Designing a minibinder against a bacterial BrnT family toxin

The target is a BrnT family toxin with this sequence: MDHRSDSTAFEWDEANRDKNRTKHDVTDSESEQVFFNRPFVTDADEQHSENEVGYYALGRTNTGRRLFISYTIRGETVRVISARGMTSPERKEYEHATAEALETDSEV

The minibinder starts from this sequence: MKILVVYVEEMMEKMIKEKGVTSLSELKEEVEKILKKKGYEKFIPIVNILIAILYRRLKRKNQ

Structure prediction before any mutation:
């Protein structure tokens, strides 16, 4: 029985399924978890703005792994392009954004 | 560069409890107003996706 209830929000096909597990030891499930754990930091990725709006996210898996996700949006679904562990600068960015959110209490 | 910290689940719960918003379309509409007002219009697509997923999860949990 298919219980991928979140699969309507994420696009996984032959091109991207298991790619990040093979390449970076990040499962497709771990990539999805990032979008729903606190905090979730995202911004536009200027490198992909020519044909599709590209985004990146910094976040955590359910076990606490700190990941960088590169993604696009196609229609009403998220398409993960790349998922890997955060670099040191990215971890610092994530920690700074987290601290500022607690201080300013984001209303968005 | 703008970095958006998103607490979608908490924002949804606040709108349901405090404003009586009960439908997915109303939630999206209210959040869209906030995002446009703050200059975050480019994030509406991702936020709408997150709202839809979390709304469905919230409804299942409460049933």
């Amino acid at each position: 029985m298919d219980h991928r209830s979140d699969s309507t929000a994420f696009e996984w096909d032959e091109a991207n399924r298991d790619k990040n597990r093979t390449k970076h030891d990040v499962t497709d499930s771990e990539s999805e978890q990032v979008f729903f754990n606190r905090p979730f930091v995202t911004d536009a990725d200027e490198q992909h703005s020519e044909n599709e709006v590209g985004y990146y996210a910094l976040g955590r898996t359910n076990t606490g792994r700190r990941l960088f996700i590169s993604y696009t949006i196609r229609g009403e679904t998220v398409r993960v392009i790349s998922a890997r562990g955060m670099t040191s600068p990215e971890r610092k960015e994530y920690e700074h954004a987290t601290a500022e959110a607690l201080e300013t209490d984001s209303e968005v | 560069m703008k970095i958006l910290v998103v607490y979608v689940e908490e924002m949804m719960e606040k709108m349901i409890k405090e404003k009586g918003v009960t439908s997915l379309s109303e939630l999206k509409e209210e959040v869209e107003k906030i995002l446009k007002k703050k200059g975050y219009e480019k994030f509406i697509p991702i936020v709408n996706i997150l709202i839809a997923i979390l709304y469905r999860r919230l409804k299942r949990k409460n049933q």

All structures and binding outcomes here are computational predictions, not measurements.

The first variant changes the binder by I3→N/V6→W/K38→H/I49→Y, and its predicted interface is far less stable than the starting design's. Originally, I3 rests against the target's V41, D43 and E93, V6 pairs its backbone with target F40, and K38 touches target V108. I49, on the binder's third helix, nestles among the target's A9, I73, E76, T77 and V78. The variant cannot be placed reliably, so crowding by the two large aromatic rings is only a possible explanation.

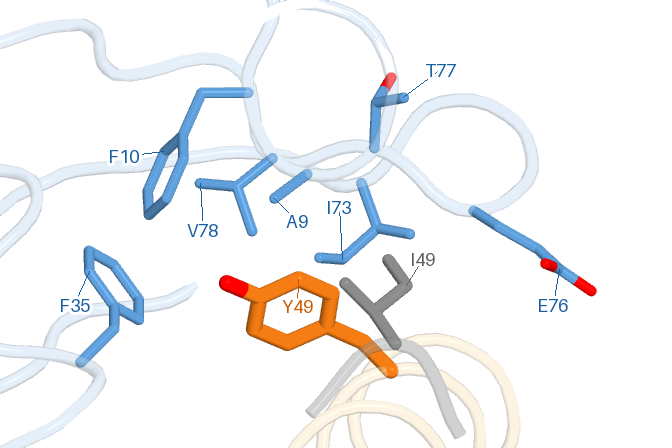
I49→Y near target A9, I73 and V78, with the old side chain in gray, the new one in orange and target residues in blue. Here and below, any dashes link polar atoms that lie close in one sampled model; the text goes by what most predictions agree on, which may be fewer bonds.

For L35→R/K38→Q/I49→L/L50→F, the model predicts impaired binding. In the starting binder, L35 and K38 meet the target's V108, while L50, next to I49, lies against the target's aromatic F35, F36 and F40. A new charge beside a valine, or reshaped side chains on these greasy surfaces, could fit poorly, but there is no dependable structure to tell.

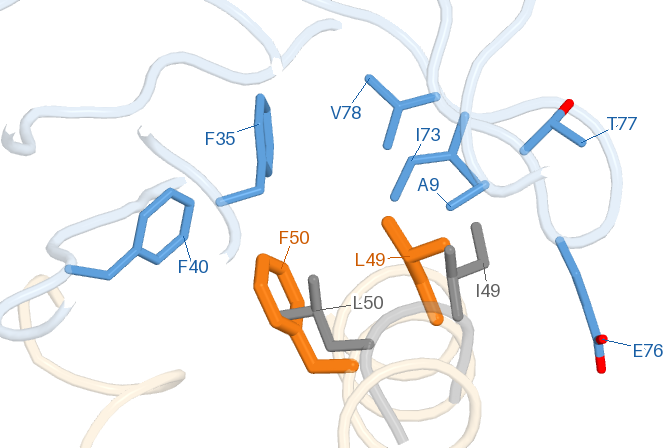
I49→L and L50→F with target F35, F40, I73 and V78.

With K2→E/Y7→R/P45→R/L50→K, the complex is expected to form less readily. Beforehand, K2 makes a backbone hydrogen bond to target D43, Y7 leans on target R38 and S106, and P45 touches target I73. The new arrangement is uncertain. In the old one, glutamate would sit near an aspartate, arginine near another arginine, and lysine against the phenylalanines that L50 covers, all plausible liabilities.

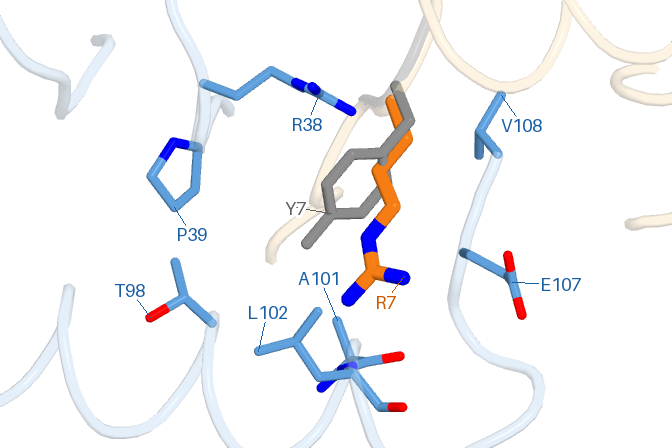
Y7→R with target R38, P39 and A101.

The V5→S/P45→I variant is predicted to bind less tightly than the starting design. V5, on the binder's strand, had faced A97 and A101 on a target helix. The binder now shifts, S5 hydrogen bonds to the backbone of target F40, and L4 and V6 lose their backbone pairing with the target's T42 and F40. I45 touches target I73 just as proline did, so the disturbed strand seems the likelier cause.

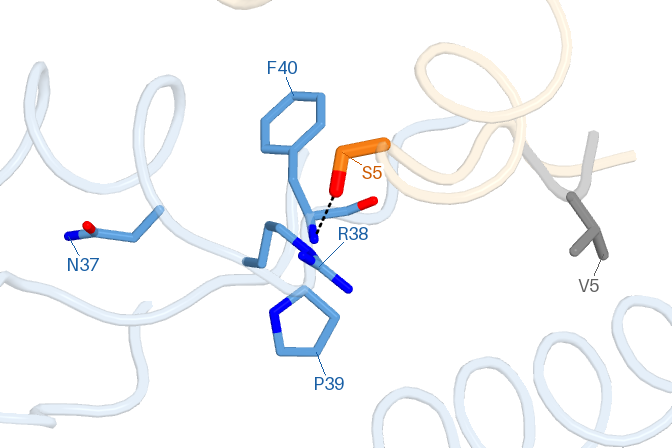
V5→S near target P39 and F40, with the old binder laid onto the new pose.

Next comes K2→R/I3→H/P45→W/R57→L, and modelled binding worsens sharply. K2 and I3 had held the binder's N-terminal loop against target D43, P45 had met target I73, and R57 had only grazed target F36. No trustworthy placement emerges for the variant, so its contacts cannot explain the loss.

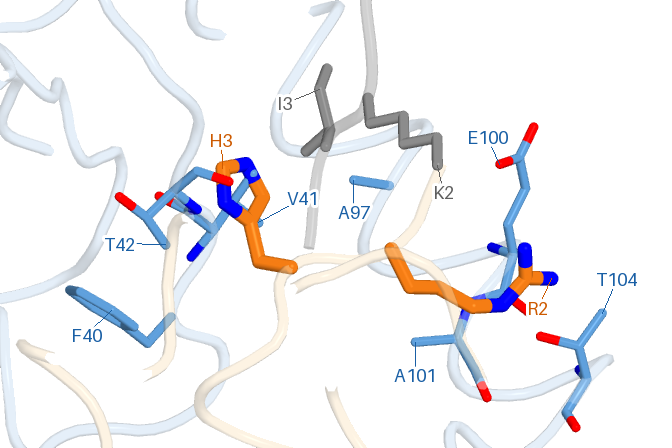
I3→H and K2→R near target V41, A97 and E100, with the variant laid onto the earlier design's pose.

I3→R/I34→L is predicted to be strongly favorable for binding. R3 keeps the isoleucine's contacts with target V41 and D43, reaches target A97, and turns a simple contact with target E93 into a salt bridge. Arginine plausibly suits this spot because its long stem can lie on nonpolar surface while its charged tip finds an acid. On the binder's second helix, L34 settles against target V108, which I34 only brushed. Either mutation could be responsible, and both are carried forward in the best design so far.

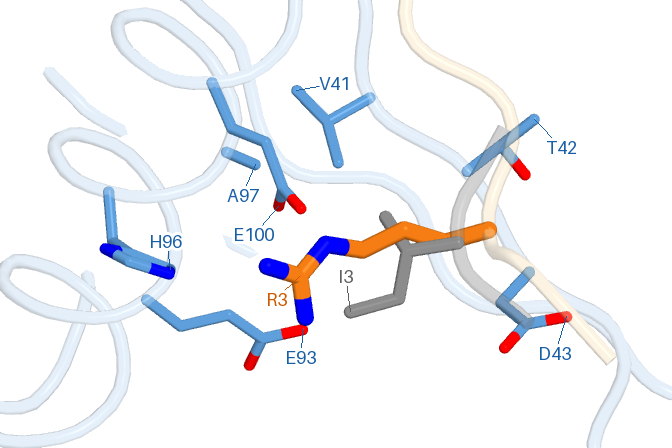
I3→R with target V41, D43, E93 and A97.

After L4→D/K42→V, the computed interface is much less stable. L4 had lain against target T42 and shared a backbone hydrogen bond with it, whereas D4 hardly reaches it. V42 keeps the lysine's backbone bond to target Y55 but gives up its salt bridge to target D43 and its contact with A44. Aspartate is a poor strand former, so weaker strand pairing is a reasonable suspect, though the two effects are not separated.

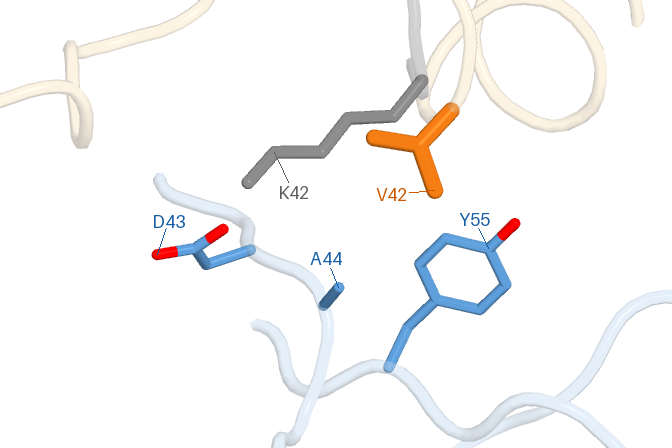
K42→V with target D43, A44 and Y55.

The model reports severely impaired binding for R3→D/K38→R/K42→E/I46→V. R3 and K42 had formed salt bridges with the target's E93 and D43, so acids in their place could be repelled. Valine also shortens I46, which had fitted against target F35, F40, Y71 and I73, while K38 had merely skimmed target D105. Without a reliable structure for the variant, these remain inferences from the old contacts.

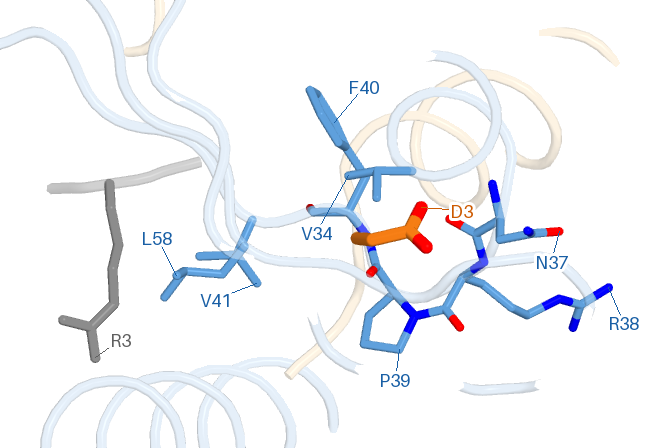
R3→D near target R38, F40 and V41, with the variant laid onto the earlier design's pose.

If the binder takes on M1→S/M11→L/K42→I/F43→Q, the complex is predicted to form far more readily. M1 had no lasting contact, but S1 hydrogen bonds to target D43. Where F43 rested on the target's T42, D43 and Y55, Q43 hydrogen bonds to D43 and the backbone of T42. The binder's R3 also gains a backbone bond to target D43. I42 loses the salt bridge to that aspartate but keeps the backbone bond to target Y55, and L11 touches target V108 as methionine did. The new hydrogen bonds may more than replace the salt bridge, although no single mutation can take the credit. All four join the best design so far.

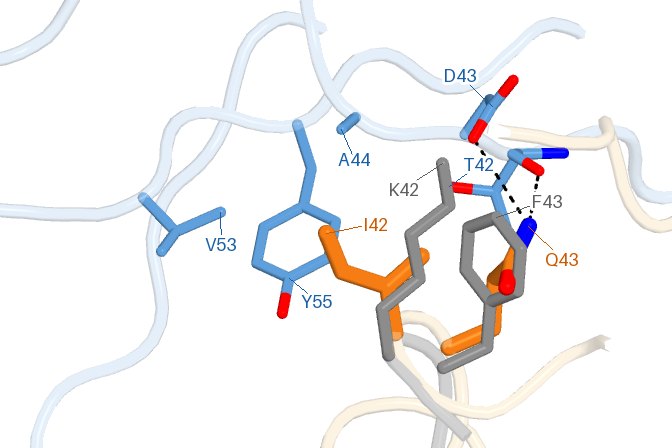
K42→I and F43→Q with target T42, D43 and Y55.

The V5→N/L54→R variant is modelled as binding less tightly than the best design so far. N5 stays near the valine's partners and adds hydrogen bonds to the target backbone at A97 and L102. R54 keeps the leucine's contact with target F36 and bonds to its backbone. Meanwhile, the binder's L4 loses its packing against target T42. Polar groups must shed water to enter an interface, and the added bonds may not repay that cost on such nonpolar surfaces.

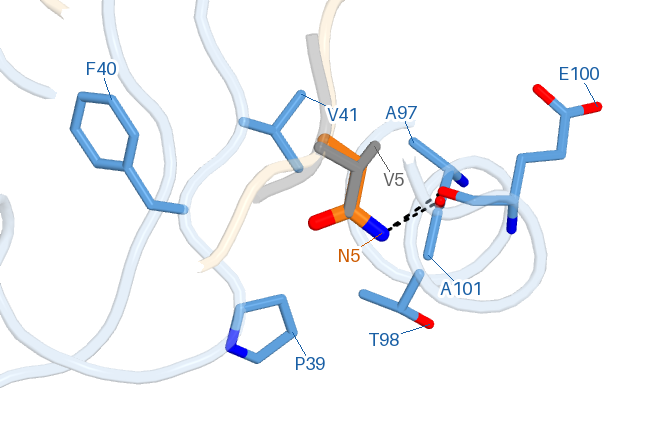
V5→N with target V41, A97 and A101.

With E10→D/I53→T, predicted binding holds about level. D10 forms a salt bridge with target R38, which E10 scarcely touched. T53 stays on target F36 but lets go of target A9, which the binder's I49 picks up. The changes may be small or may cancel, and neither is kept.

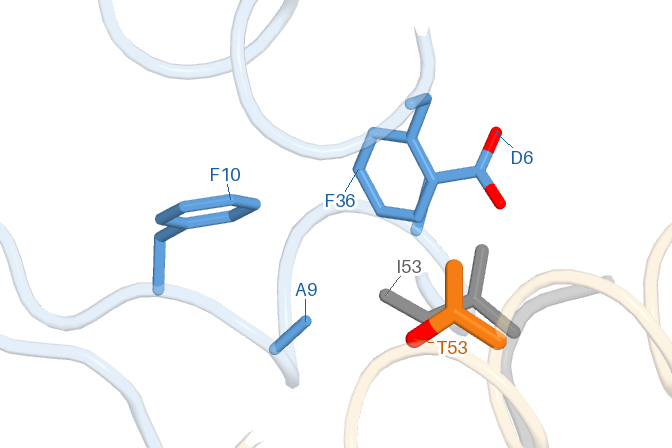
I53→T with target A9 and F36.

S1→P/R3→M is computed to be unfavorable for binding. Proline loses the serine's hydrogen bond to target D43. M3 still lies along target V41 and D43 and keeps the backbone bond, but it cannot make the arginine's salt bridge, which in the best design so far goes to target E100. This suggests that filling the space is not enough, and that the binder's N-terminus benefits from polar partners for the target's acids.

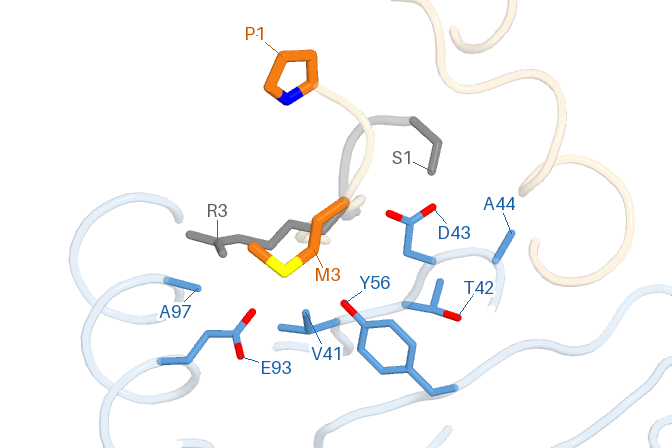
R3→M and S1→P with target V41, D43 and E93.

The interface after Y7→F/I46→A is predicted to be far less stable. Y7, which sits against target R38, loses only a hydroxyl, whereas I46 loses most of the side chain that meets target F35, F40 and Y71. A gap against those rings is the more appealing explanation, but the variant's position is too uncertain to confirm it.

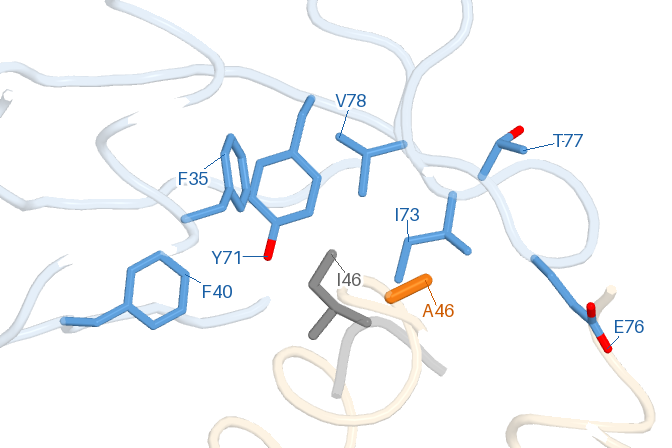
I46→A with target F35, F40 and Y71.

For E13→R/I53→A, the model finds binding essentially unaltered. Binder position 13 has no consistent contact with either side chain. A53 still touches target F36 and trades target A9 for D6, while the binder's I49 again covers A9. Position 53 appears to tolerate smaller residues, and the best design so far stays as it is.

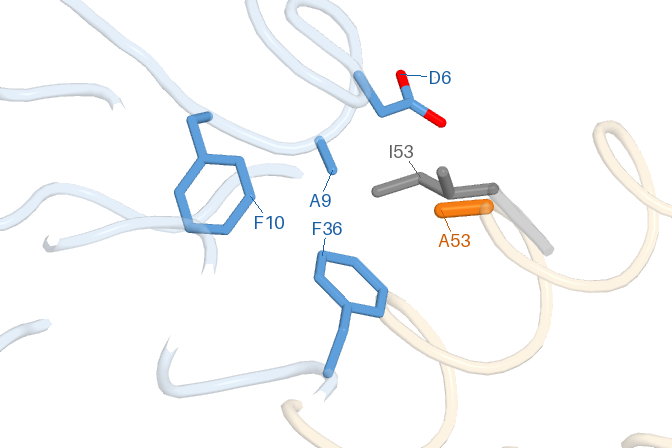
I53→A with target D6, A9 and F36.

Given V5→F/Y7→S/E10→D/Q43→N, the complex is expected to form much less readily. F5 meets the same target residues as valine, S7 stays beside target R38, and D10 again forms a salt bridge with it. The clearest loss is at N43, which is one carbon shorter than glutamine and no longer hydrogen bonds to target T42 or D43. Phenylalanine may also be too bulky for the space between the target's V41, A97 and A101, though the contacts do not establish that.

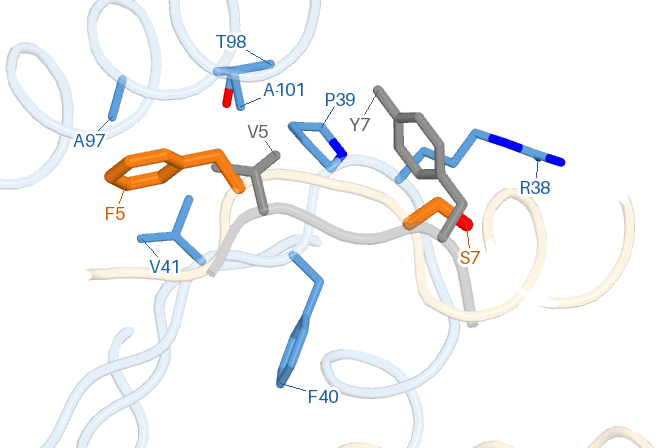
V5→F and Y7→S with target R38, V41, A97 and A101.

The Y7→N/E10→D/Q43→F/I53→A variant is predicted to bind about as tightly as the best design so far, and is not adopted. N7 remains against target R38 and adds a hydrogen bond to the backbone of target F36. D10 pairs with target R38, and A53 stays on target F36. The restored F43 swaps the glutamine's hydrogen bonds for packing against target T42, D43 and Y55, and R3 loses its backbone bond to D43. Glutamine therefore seems dispensable at position 43, at least alongside these other mutations.

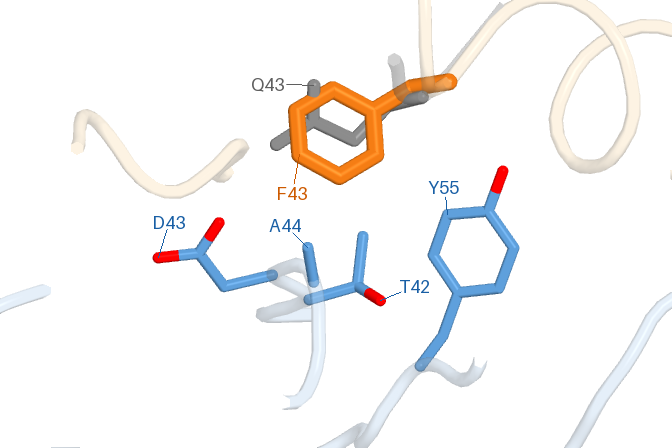
Q43→F with target T42, D43 and Y55.

With K2→R/R3→P/L54→E/R56→M, computed binding worsens greatly. The binder adopts a different pose, in which position 2 drifts from the fringe of target D43 to that of E100. P3 touches target A97 and A101 but lacks the arginine's salt bridge and backbone bond. E54 leaves target F36 for a salt bridge with target R38, and position 56, previously without a stable partner, brings methionine onto F36. Proline has neither a charge nor a backbone NH and may unseat the loop, but so broad a rearrangement cannot be pinned on one mutation.

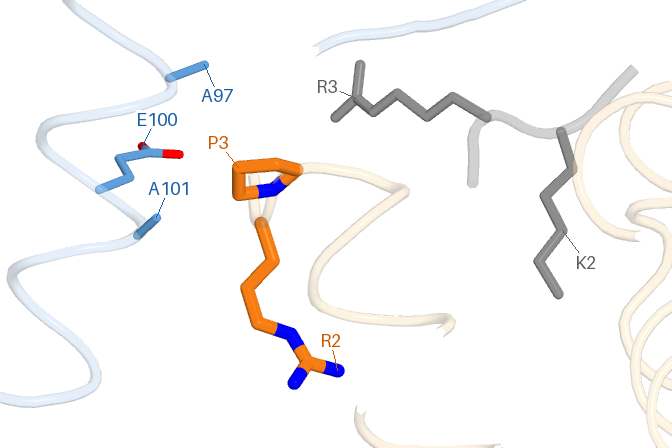
R3→P and K2→R near target A97, E100 and A101, with the old binder laid onto the new pose.

The best design overall carries M1→S/I3→R/M11→L/I34→L/K42→I/F43→Q. Its interface is modelled with confidence, and it is predicted to bind far better than the starting design.

Its sequence is: SKRLVVYVEELMEKMIKEKGVTSLSELKEEVEKLLKKKGYEIQIPIVNILIAILYRRLKRKNQ

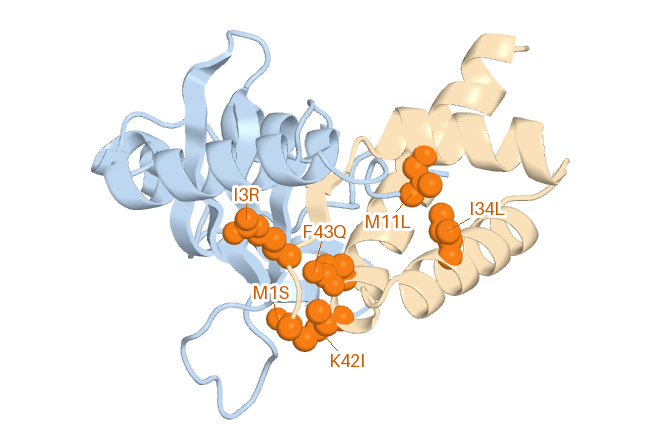
The whole final complex, with the target in pale blue, the binder in pale orange and side chains that differ from the start as orange spheres.

Against this target, the predictions favor a binder strand whose L4 and V6 pair with the backbone of target T42 and F40, with a compact nonpolar side chain at position 5 facing target V41, A97 and A101. They also favor a hydrophobic face on the third helix, where I46, L50 and L54 cover the target's F35, F36, F40 and Y71, and I49 sits by target I73 and V78. Leucines at binder positions 11, 34 and 35 gather around target V108.

Near the target's acids, the favored design has arginine at position 3, within reach of target E93 or E100, and serine at position 1, bonded to target D43. Position 43 can use glutamine's hydrogen bonds or phenylalanine's broad surface, position 42 need not be charged, and positions 10, 13 and 53 look forgiving.

Because every variant combines mutations, the warnings are tentative. The predictions argue against acids or proline at the start of the strand, polar or bulky residues at position 5, a smaller side chain at 46, and charges at 50 or 54 facing the target's phenylalanines. They favor adding polar contacts where the strand pairing and hydrophobic packing stay intact.